The starting design is a nanobody that rests against a bacterial Dabb family protein, mainly through CDR3, with help from CDR1.

Target sequence: MAIRHVFLWNVTPDADPVFVLNRLNELPDTIPGALSWTSGAHQGEEGNSGALWQYALVADYPSMEALEAYSDHPFHQQVVEELLPFFADRAVCDFALGEAEASN

Starting nanobody: QVQLVESGGGSVQAGGSLRLSCAASGSASWVDLYGWFRQAPGKEREGVAALSTGSGSTYYADSVKGRFTVSLDNAKNTVYLQMNSLKPEDTALYYCAARFFAVSIKLTPSSYFYWGQGTQVTVSA

A model of the two together, with the target as the first chain:
């Protein structure tokens, strides 16, 4: 069953947000298995209790096992450890897709 | 980076109890998953128990289910392993482990990136 991985984040005030976004986008270039990968900056004024999530990525994987393999990949660990000082906060929601909703 | 320090190991007779502690420091507030592992001499390191910091969900190896309880004190960034009804086969070096960005609860050592040095538990017949 395909899984949609949604990752939202904010950066610390002194972080370079473009560097963070670009570094995260290297993940699908090195780690195989994503059916799709889309990311970007928040547009508009809708927020979360008066605060905004600044950035999001959305990636689809063919199964929970494929998503786990991505998360366990050594390059994922490397990128996460490098970026951790620049994250102010994050949120994750992983949910199952019906076969008709899986893209690619 | 996360530093993990285990304590509370010791010698106990079969049927007894011990409580292990694992104090986490550094970037510990970002930890998604804590695990307890053990390694007896001549054996591979095996998973014992795991706890998700987000949901509070726990998972146990079949060999310890019903006897061991993993818990977390978020204010102290300290993970505990309460071990009851101890058996000689529980004798091992016990390790605390942690990771960031865990997708799921697992008891495989390769899923964890930060490790303590271990605390010895010895159970006499």
């Amino acid at each position: 069953m395909a899984i949609r991985h949604v990752f939202l984040w904010n950066v610390t005030p002194d972080a370079d947000p473009v560097f963070v976004l670009n570094r995260l986008n290297e993940l699908p270039d090195t780690i195989p298995g994503a059916l799709s990968w889309t990311s970007g900056a928040h547009q508009g004024e809708e927020g979360n209790s008066g605060a905004l999530w600044q950035y999001a990525l959305v990636a689809d994987y063919p199964s929970m096992e494929a998503l786990e393999a991505y998360s366990d990949h050594p390059f994922h660990q490397q990128v996460v450890e490098e970026l951790l000082p620049f994250f102010a906060d994050r949120a994750v929601c992983d949910f199952a897709l019906g076969e008709a909703e899986a893209s690619n | 980076q996360v530093q993990l320090v285990e304590s509370g190991g010791g010698s106990v007779q079969a049927g007894g109890s011990l409580r292990l502690s694992c104090a986490a420091s550094g970037s510990a507030s970002w930890v998604d998953l804590y695990g307890w592992f053990r390694q007896a001499p001549g054996k591979e390191r095996e998973g014992v128990a795991a706890l998700s910091t987000g949901s509070g969900s726990t998972y146990y190896a079949d060999s310890v289910k019903g006897r061991f309880t993993v818990s977390l004190d978020n204010a102290k960034n300290t993970v505990y392993l309460q071990m009851n009804s101890l058996k000689p086969e529980d004798t091992a070096l016990y390790y605390c482990a942690a990771r960031f960005f865990a997708v799921s609860i697992k008891l495989t050592p390769s899923s964890y990136f930060y490790w303590g040095q271990g605390t010895q538990v010895t159970v006499s017949a």

Residues are numbered sequentially along each chain, without an antibody numbering scheme. In CDR3, the binder's F101 lies among target F7, V80, F87 and R90, while its R99, S104, K106 and Y114 make polar contacts along the target's helices. In CDR1, W30 covers target L84 and F87 through R90, and D32 pairs with target R90.

All structures and binding outcomes here are computed predictions, not measurements. Each trial makes substitutions in the binder and is compared with the parent sequence, the best design so far.

## Trial 1: D32S+F101K

What does D32S+F101K, spanning CDR1 and CDR3, do to the design?

Result: Predicted binding is reduced. S32 loses the salt bridge to target R90. K101 touches target H76 and V80 but gives up F7, F87 and R90, a largely nonpolar pocket that probably suits a charged amine poorly. Either substitution could be responsible.

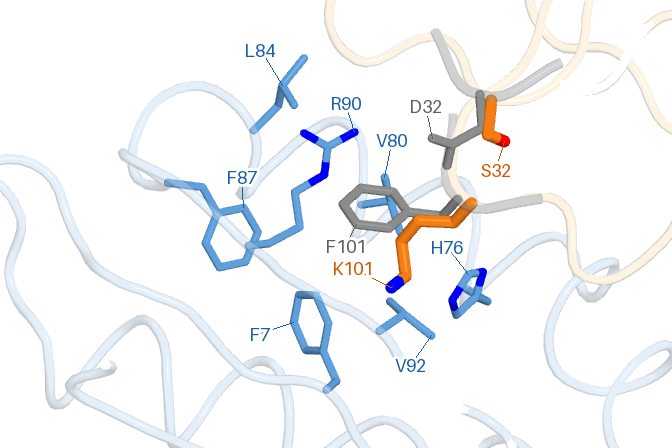
F101K and D32S near target F7, V80, F87 and R90, with old side chains gray, new ones orange and target residues blue. Dashes in these pictures mark polar contacts in a single prediction; some don't hold up in repeat predictions, and the text doesn't count them.

## Trial 2: W30Q+R99I

How does the binder fare with W30Q+R99I?

Result: Predicted binding is about unchanged. Q30 covers only target L84, though its backbone hydrogen-bonds to R90, and I99 loses arginine's bonds to target S71 and D72. New contacts from binder Q1 to target L84 and P85 may compensate. The parent sequence stays.

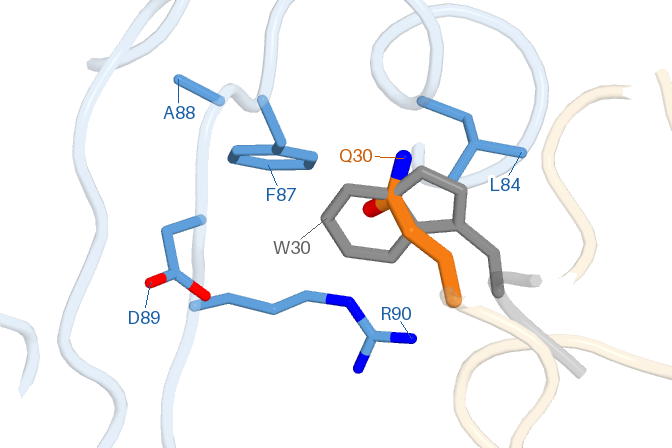
W30Q beside target L84, F87 and R90.

## Trial 3: F101H

Can a smaller, more polar ring stand in for phenylalanine, as in F101H?

Result: The modelled interface deteriorates. H101 keeps target F7 and V80 and adds H76, but loses F87 and R90. Binder K106 also loses its salt bridge to target E68. This lone substitution suggests that the pocket prefers a larger, less polar ring.

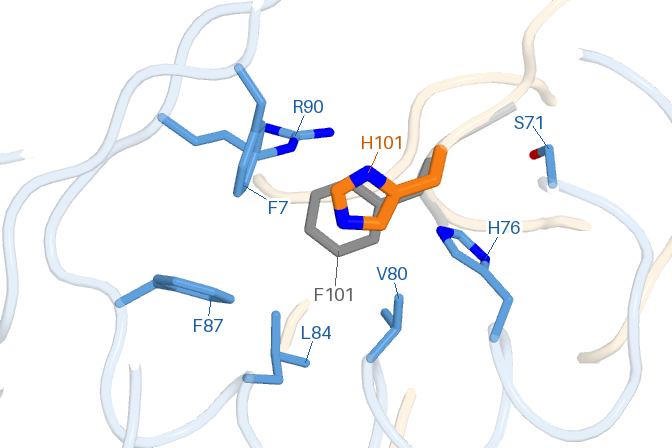
F101H among target F7, H76, V80 and F87.

## Trial 4: F101W+V103I

What follows from enlarging two CDR3 side chains with F101W+V103I?

Result: The pair is computed to be unfavorable. W101 retains phenylalanine's contacts and adds target H76, while I103 meets target L67, E68 and S71 just as valine does. Crowding is possible, but the contacts do not explain the loss.

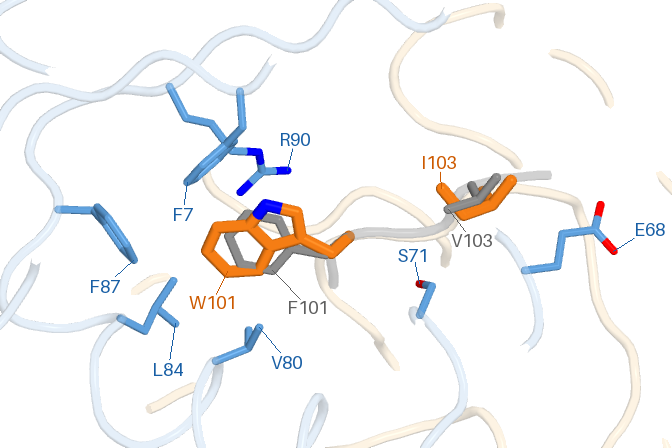
F101W and V103I with target F7, E68, S71 and F87.

## Trial 5: D32W+F113T

Does D32W+F113T, adding a ring in CDR1 and removing one in CDR3, make a difference?

Result: The modelled interaction gets weaker. W32 lies against target R90 and V92 but cannot form a salt bridge, and T113 only grazes Q77 and E81. Binder F101 also loses contact with R90. The missing charge pair is one plausible cause.

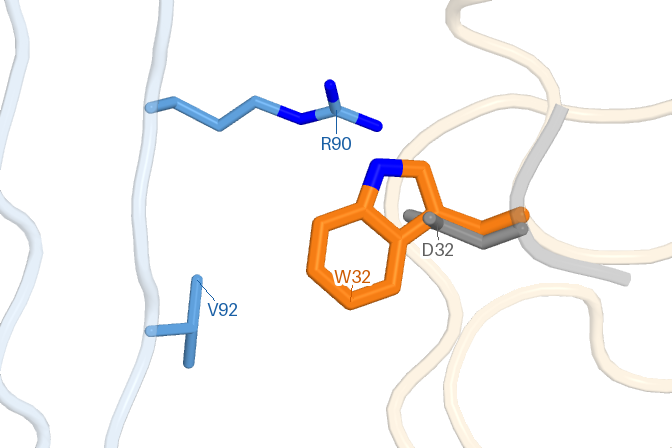
D32W next to target R90 and V92.

## Trial 6: W30Y+S111K

What happens when W30Y+S111K swaps a CDR1 ring and adds positive charge to CDR3?

Result: There is no clear predicted gain or loss. Y30 still covers target L84 and F87 and hydrogen-bonds to the backbone of F87 and A88. K111 forms a salt bridge with target D72, but binder K106 loses its own, so one lysine seems merely to replace another. Neither substitution is kept.

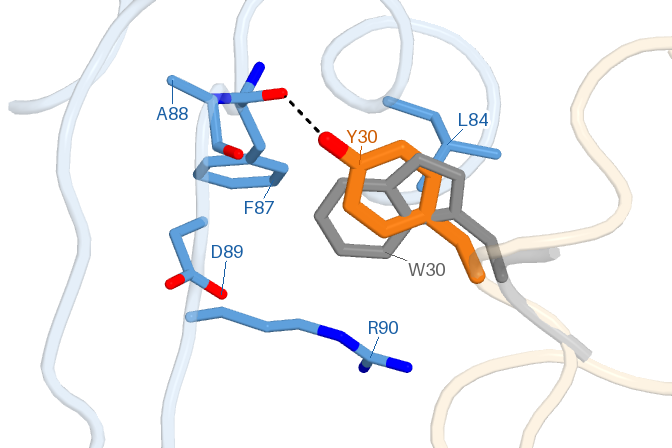
W30Y alongside target L84, F87 and A88.

## Trial 7: S104H

How does the bulkier CDR3 side chain of S104H affect binding?

Result: Predicted binding stays much the same, and the parent sequence is retained. H104 preserves the hydrogen bond to target E68 and reaches M64. Small losses elsewhere, between binder V103 and target S71 and between binder W30 and target A88, may offset that reach.

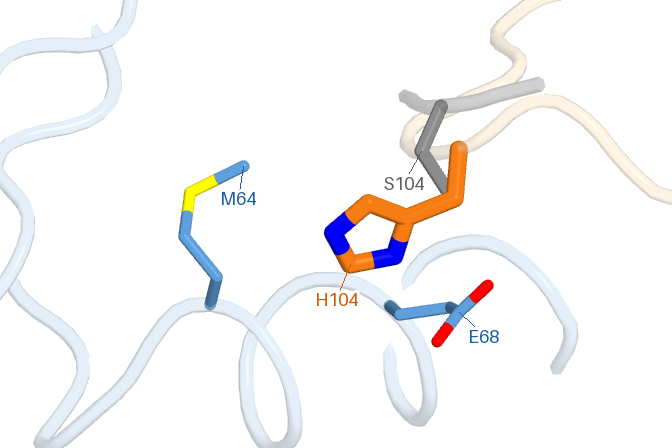
S104H near target M64 and E68.

## Trial 8: F113L+Y114T

What comes of removing both rings at the end of CDR3 with F113L+Y114T?

Result: The modelled interface is about as good as before. L113 only brushes target Q77 and E81, and T114 loses the hydrogen bond to E81. These rings apparently contribute little in this parent sequence, which stays in place.

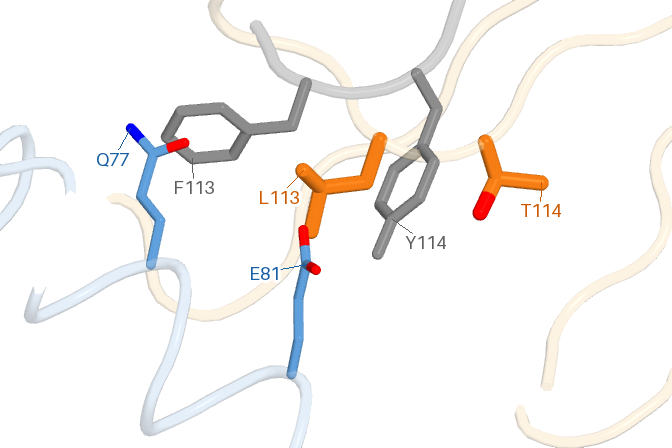
F113L and Y114T by target Q77 and E81.

## Trial 9: D32F+Y114N

And how does D32F+Y114N compare with the parent sequence?

Result: There is a large predicted loss. The binder has no reliable modelled placement, so its new contacts cannot be read. The substitutions remove the side chains that bond to target R90 and E81. Since trial 8 tolerates losing Y114, D32F is the likelier cause, though this is unproven.

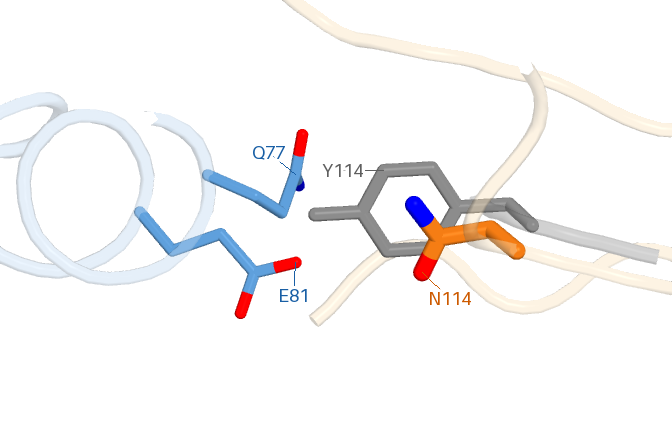
Y114N with target Q77 and E81.

## Trial 10: F101I+Y114T

What is the effect of two branched side chains in CDR3, F101I+Y114T?

Result: Predicted binding is reduced. I101 touches target H76 and V80 but misses F7, F87 and R90, and T114 again has no lasting contact. Y114T is part of a neutral pair in trial 8, which points toward the missing ring at 101.

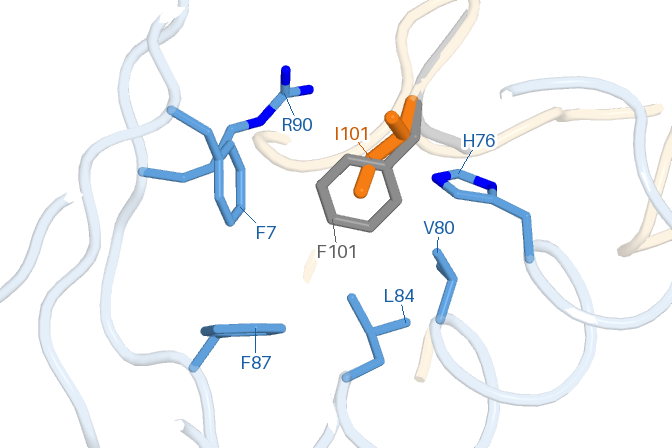
F101I among target F7, H76, V80 and F87.

## Trial 11: R99K+Y114H

Does R99K+Y114H, exchanging a basic residue and a ring in CDR3, change anything?

Result: Predicted binding is greatly improved. K99 keeps the hydrogen bonds to target S71 and the salt bridge to D72. H114 hydrogen-bonds to target E81 and now also rests against it, while binder F100 gains contact with E81 and a backbone hydrogen bond to Q77. The shorter side chains may let the loop settle closer, though neither can be credited alone. Both enter the parent sequence.

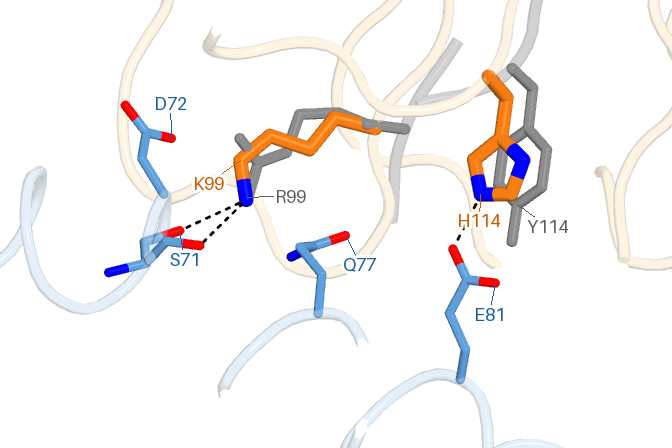
R99K and Y114H facing target S71, D72, Q77 and E81.

## Trial 12: W30Q+F113Y

How does this parent sequence respond to W30Q+F113Y?

Result: The modelled interaction gets much weaker. Q30 keeps target L84 and the backbone bond to R90 but gives up tryptophan's broad coverage. Y113 loses contact with target D72, and binder K99 loses a hydrogen bond to S71. W30Q is part of a neutral pair in trial 2, so F113Y or the changed background may matter.

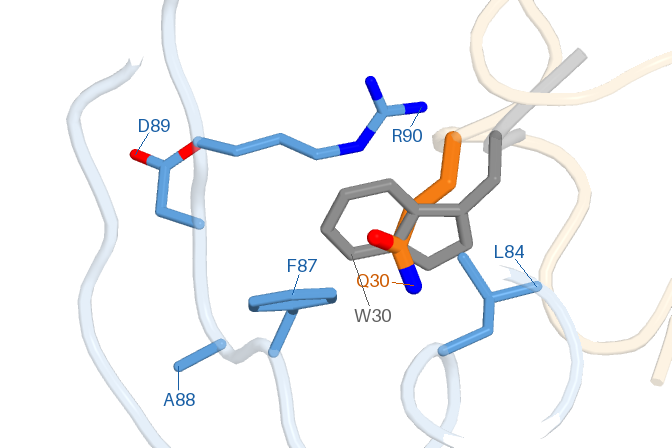
W30Q against target L84 and the F87 to R90 stretch.

## Trial 13: W30F+F113Y

What if position 30 stays aromatic, in W30F+F113Y?

Result: The combination is computed to be strongly unfavorable. F30 keeps most of tryptophan's contacts, but Y113 again loses target D72. Binder K99 loses its bonds to target S71, and F100 its bond to Q77. The shared F113Y is suspect, perhaps because its hydroxyl disturbs the loop, but both trials also remove W30.

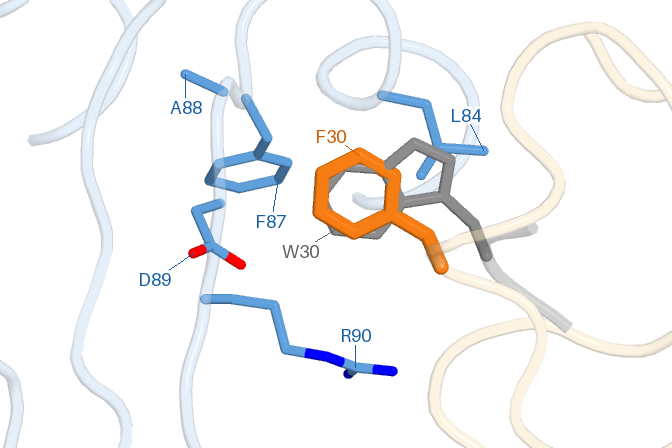
W30F over target L84, F87, D89 and R90.

## Trial 14: F100L

What does trading a CDR3 ring for an aliphatic side chain, F100L, bring?

Result: It brings a predicted gain, and L100 joins the parent sequence. Leucine keeps the backbone hydrogen bond to target Q77 and the contact with E81, while losing L84. A smaller side chain may fit more easily against the helix, but the contacts alone do not account for the gain.

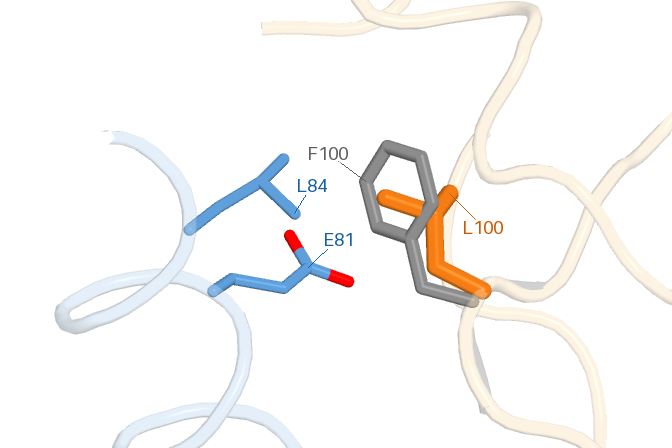
F100L beside target E81 and L84.

## Trial 15: A102V+K106R

How do the two conservative CDR3 substitutions A102V+K106R fare?

Result: The modelled interface deteriorates sharply. V102, like alanine, only skims target S71, and R106 keeps the salt bridges to E68 and D72. However, binder K99 loses a hydrogen bond to S71 and L100 its bond to Q77, suggesting that added bulk at either position shifts the loop.

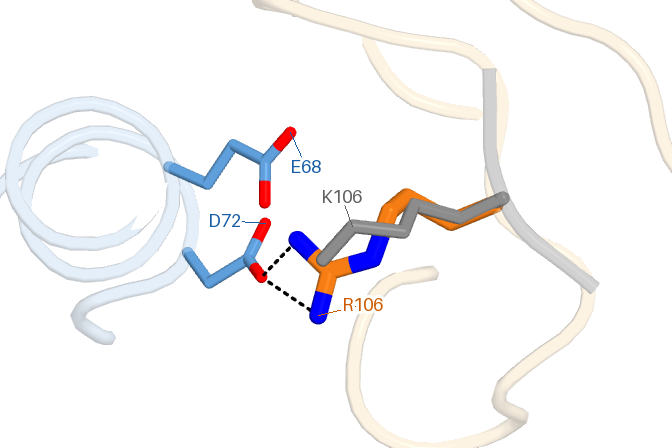
K106R facing target E68 and D72.

## Trial 16: F101I

What does F101I do on its own in the present parent sequence?

Result: Predicted binding is greatly reduced. I101 contacts only target H76 and V80, losing F7, L84, F87, R90 and the backbone bond to S71. Binder K99 loses its hold on S71 too. Hydrophobicity alone seems insufficient here without phenylalanine's shape and reach.

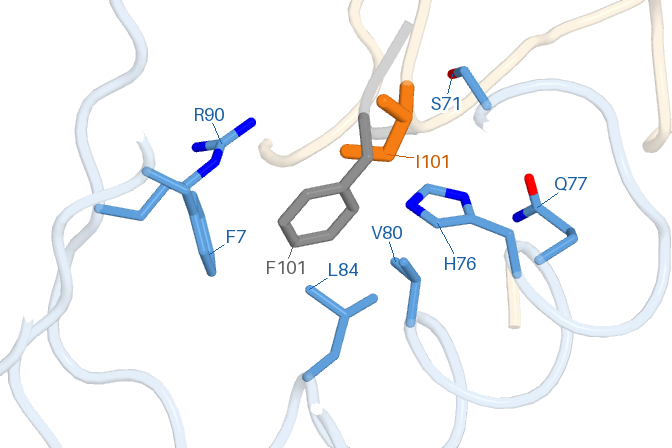
F101I with target F7, S71, H76 and V80.

## Trial 17: F101Y+S111T

What happens when F101Y+S111T adds just a hydroxyl and a methyl group to CDR3?

Result: There is a large predicted loss. Y101 touches target H76, V80 and R90 but leaves F7, L84 and F87, and both it and binder K99 lose their bonds to S71. T111 touches target D72 without serine's hydrogen bond. The hydroxyl may fit the pocket poorly, although S111T could contribute.

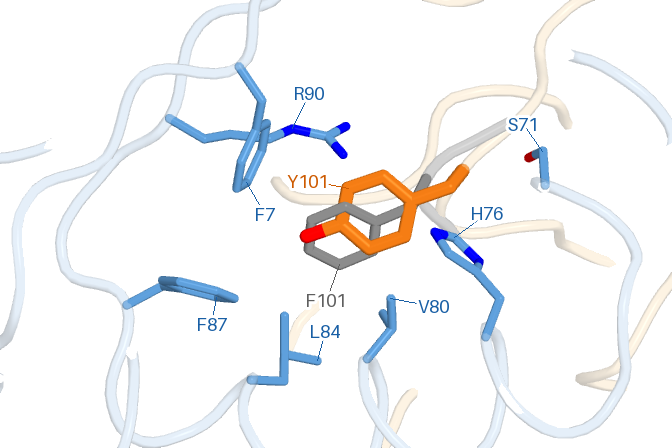
F101Y among target F7, H76, V80, F87 and R90.

## What this target wants

The best design is the one from trial 14, carrying R99K+F100L+Y114H. Its predicted binding is far better than that of the starting design, and its interface is modelled with confidence.

Final sequence: QVQLVESGGGSVQAGGSLRLSCAASGSASWVDLYGWFRQAPGKEREGVAALSTGSGSTYYADSVKGRFTVSLDNAKNTVYLQMNSLKPEDTALYYCAAKLFAVSIKLTPSSYFHWGQGTQVTVSA

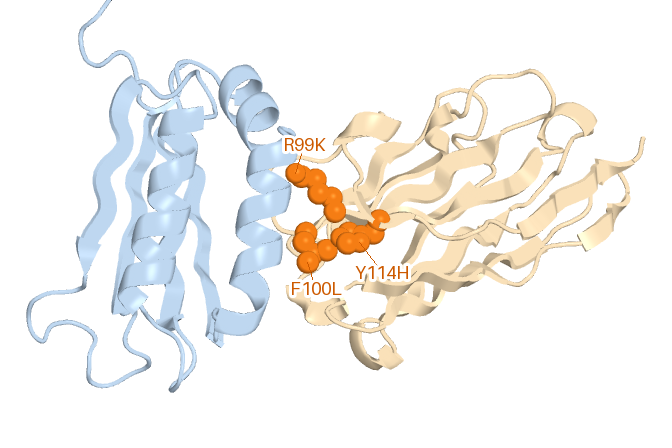
The whole final complex, with the target pale blue, the binder pale orange and side chains that differ from the start as orange spheres.

The predictions favor phenylalanine at binder position 101, filling the pocket of target F7, V80, L84, F87 and R90. Every design that replaces it fares worse, whether the newcomer is charged, aliphatic or another ring. Nearby, they favor keeping the acidic D32 opposite target R90, although it is never changed alone, and W30 over the F87 to R90 stretch, although the starting design is more forgiving there.

Along the helices, the favored binder offers K99 and K106 to the acidic patch of target D72 and E68, hydrogen-bonding side chains at 104 and 111, and a compact V103 against target L67. Leucine is preferred to phenylalanine at 100, and H114, in company with K99, suits target E81.

The predictions argue for caution with F113Y and against A102V+K106R. Even conservative substitutions are best avoided when they disturb CDR3's hydrogen bonds to target S71 and Q77, and an added contact is no guarantee of a predicted gain.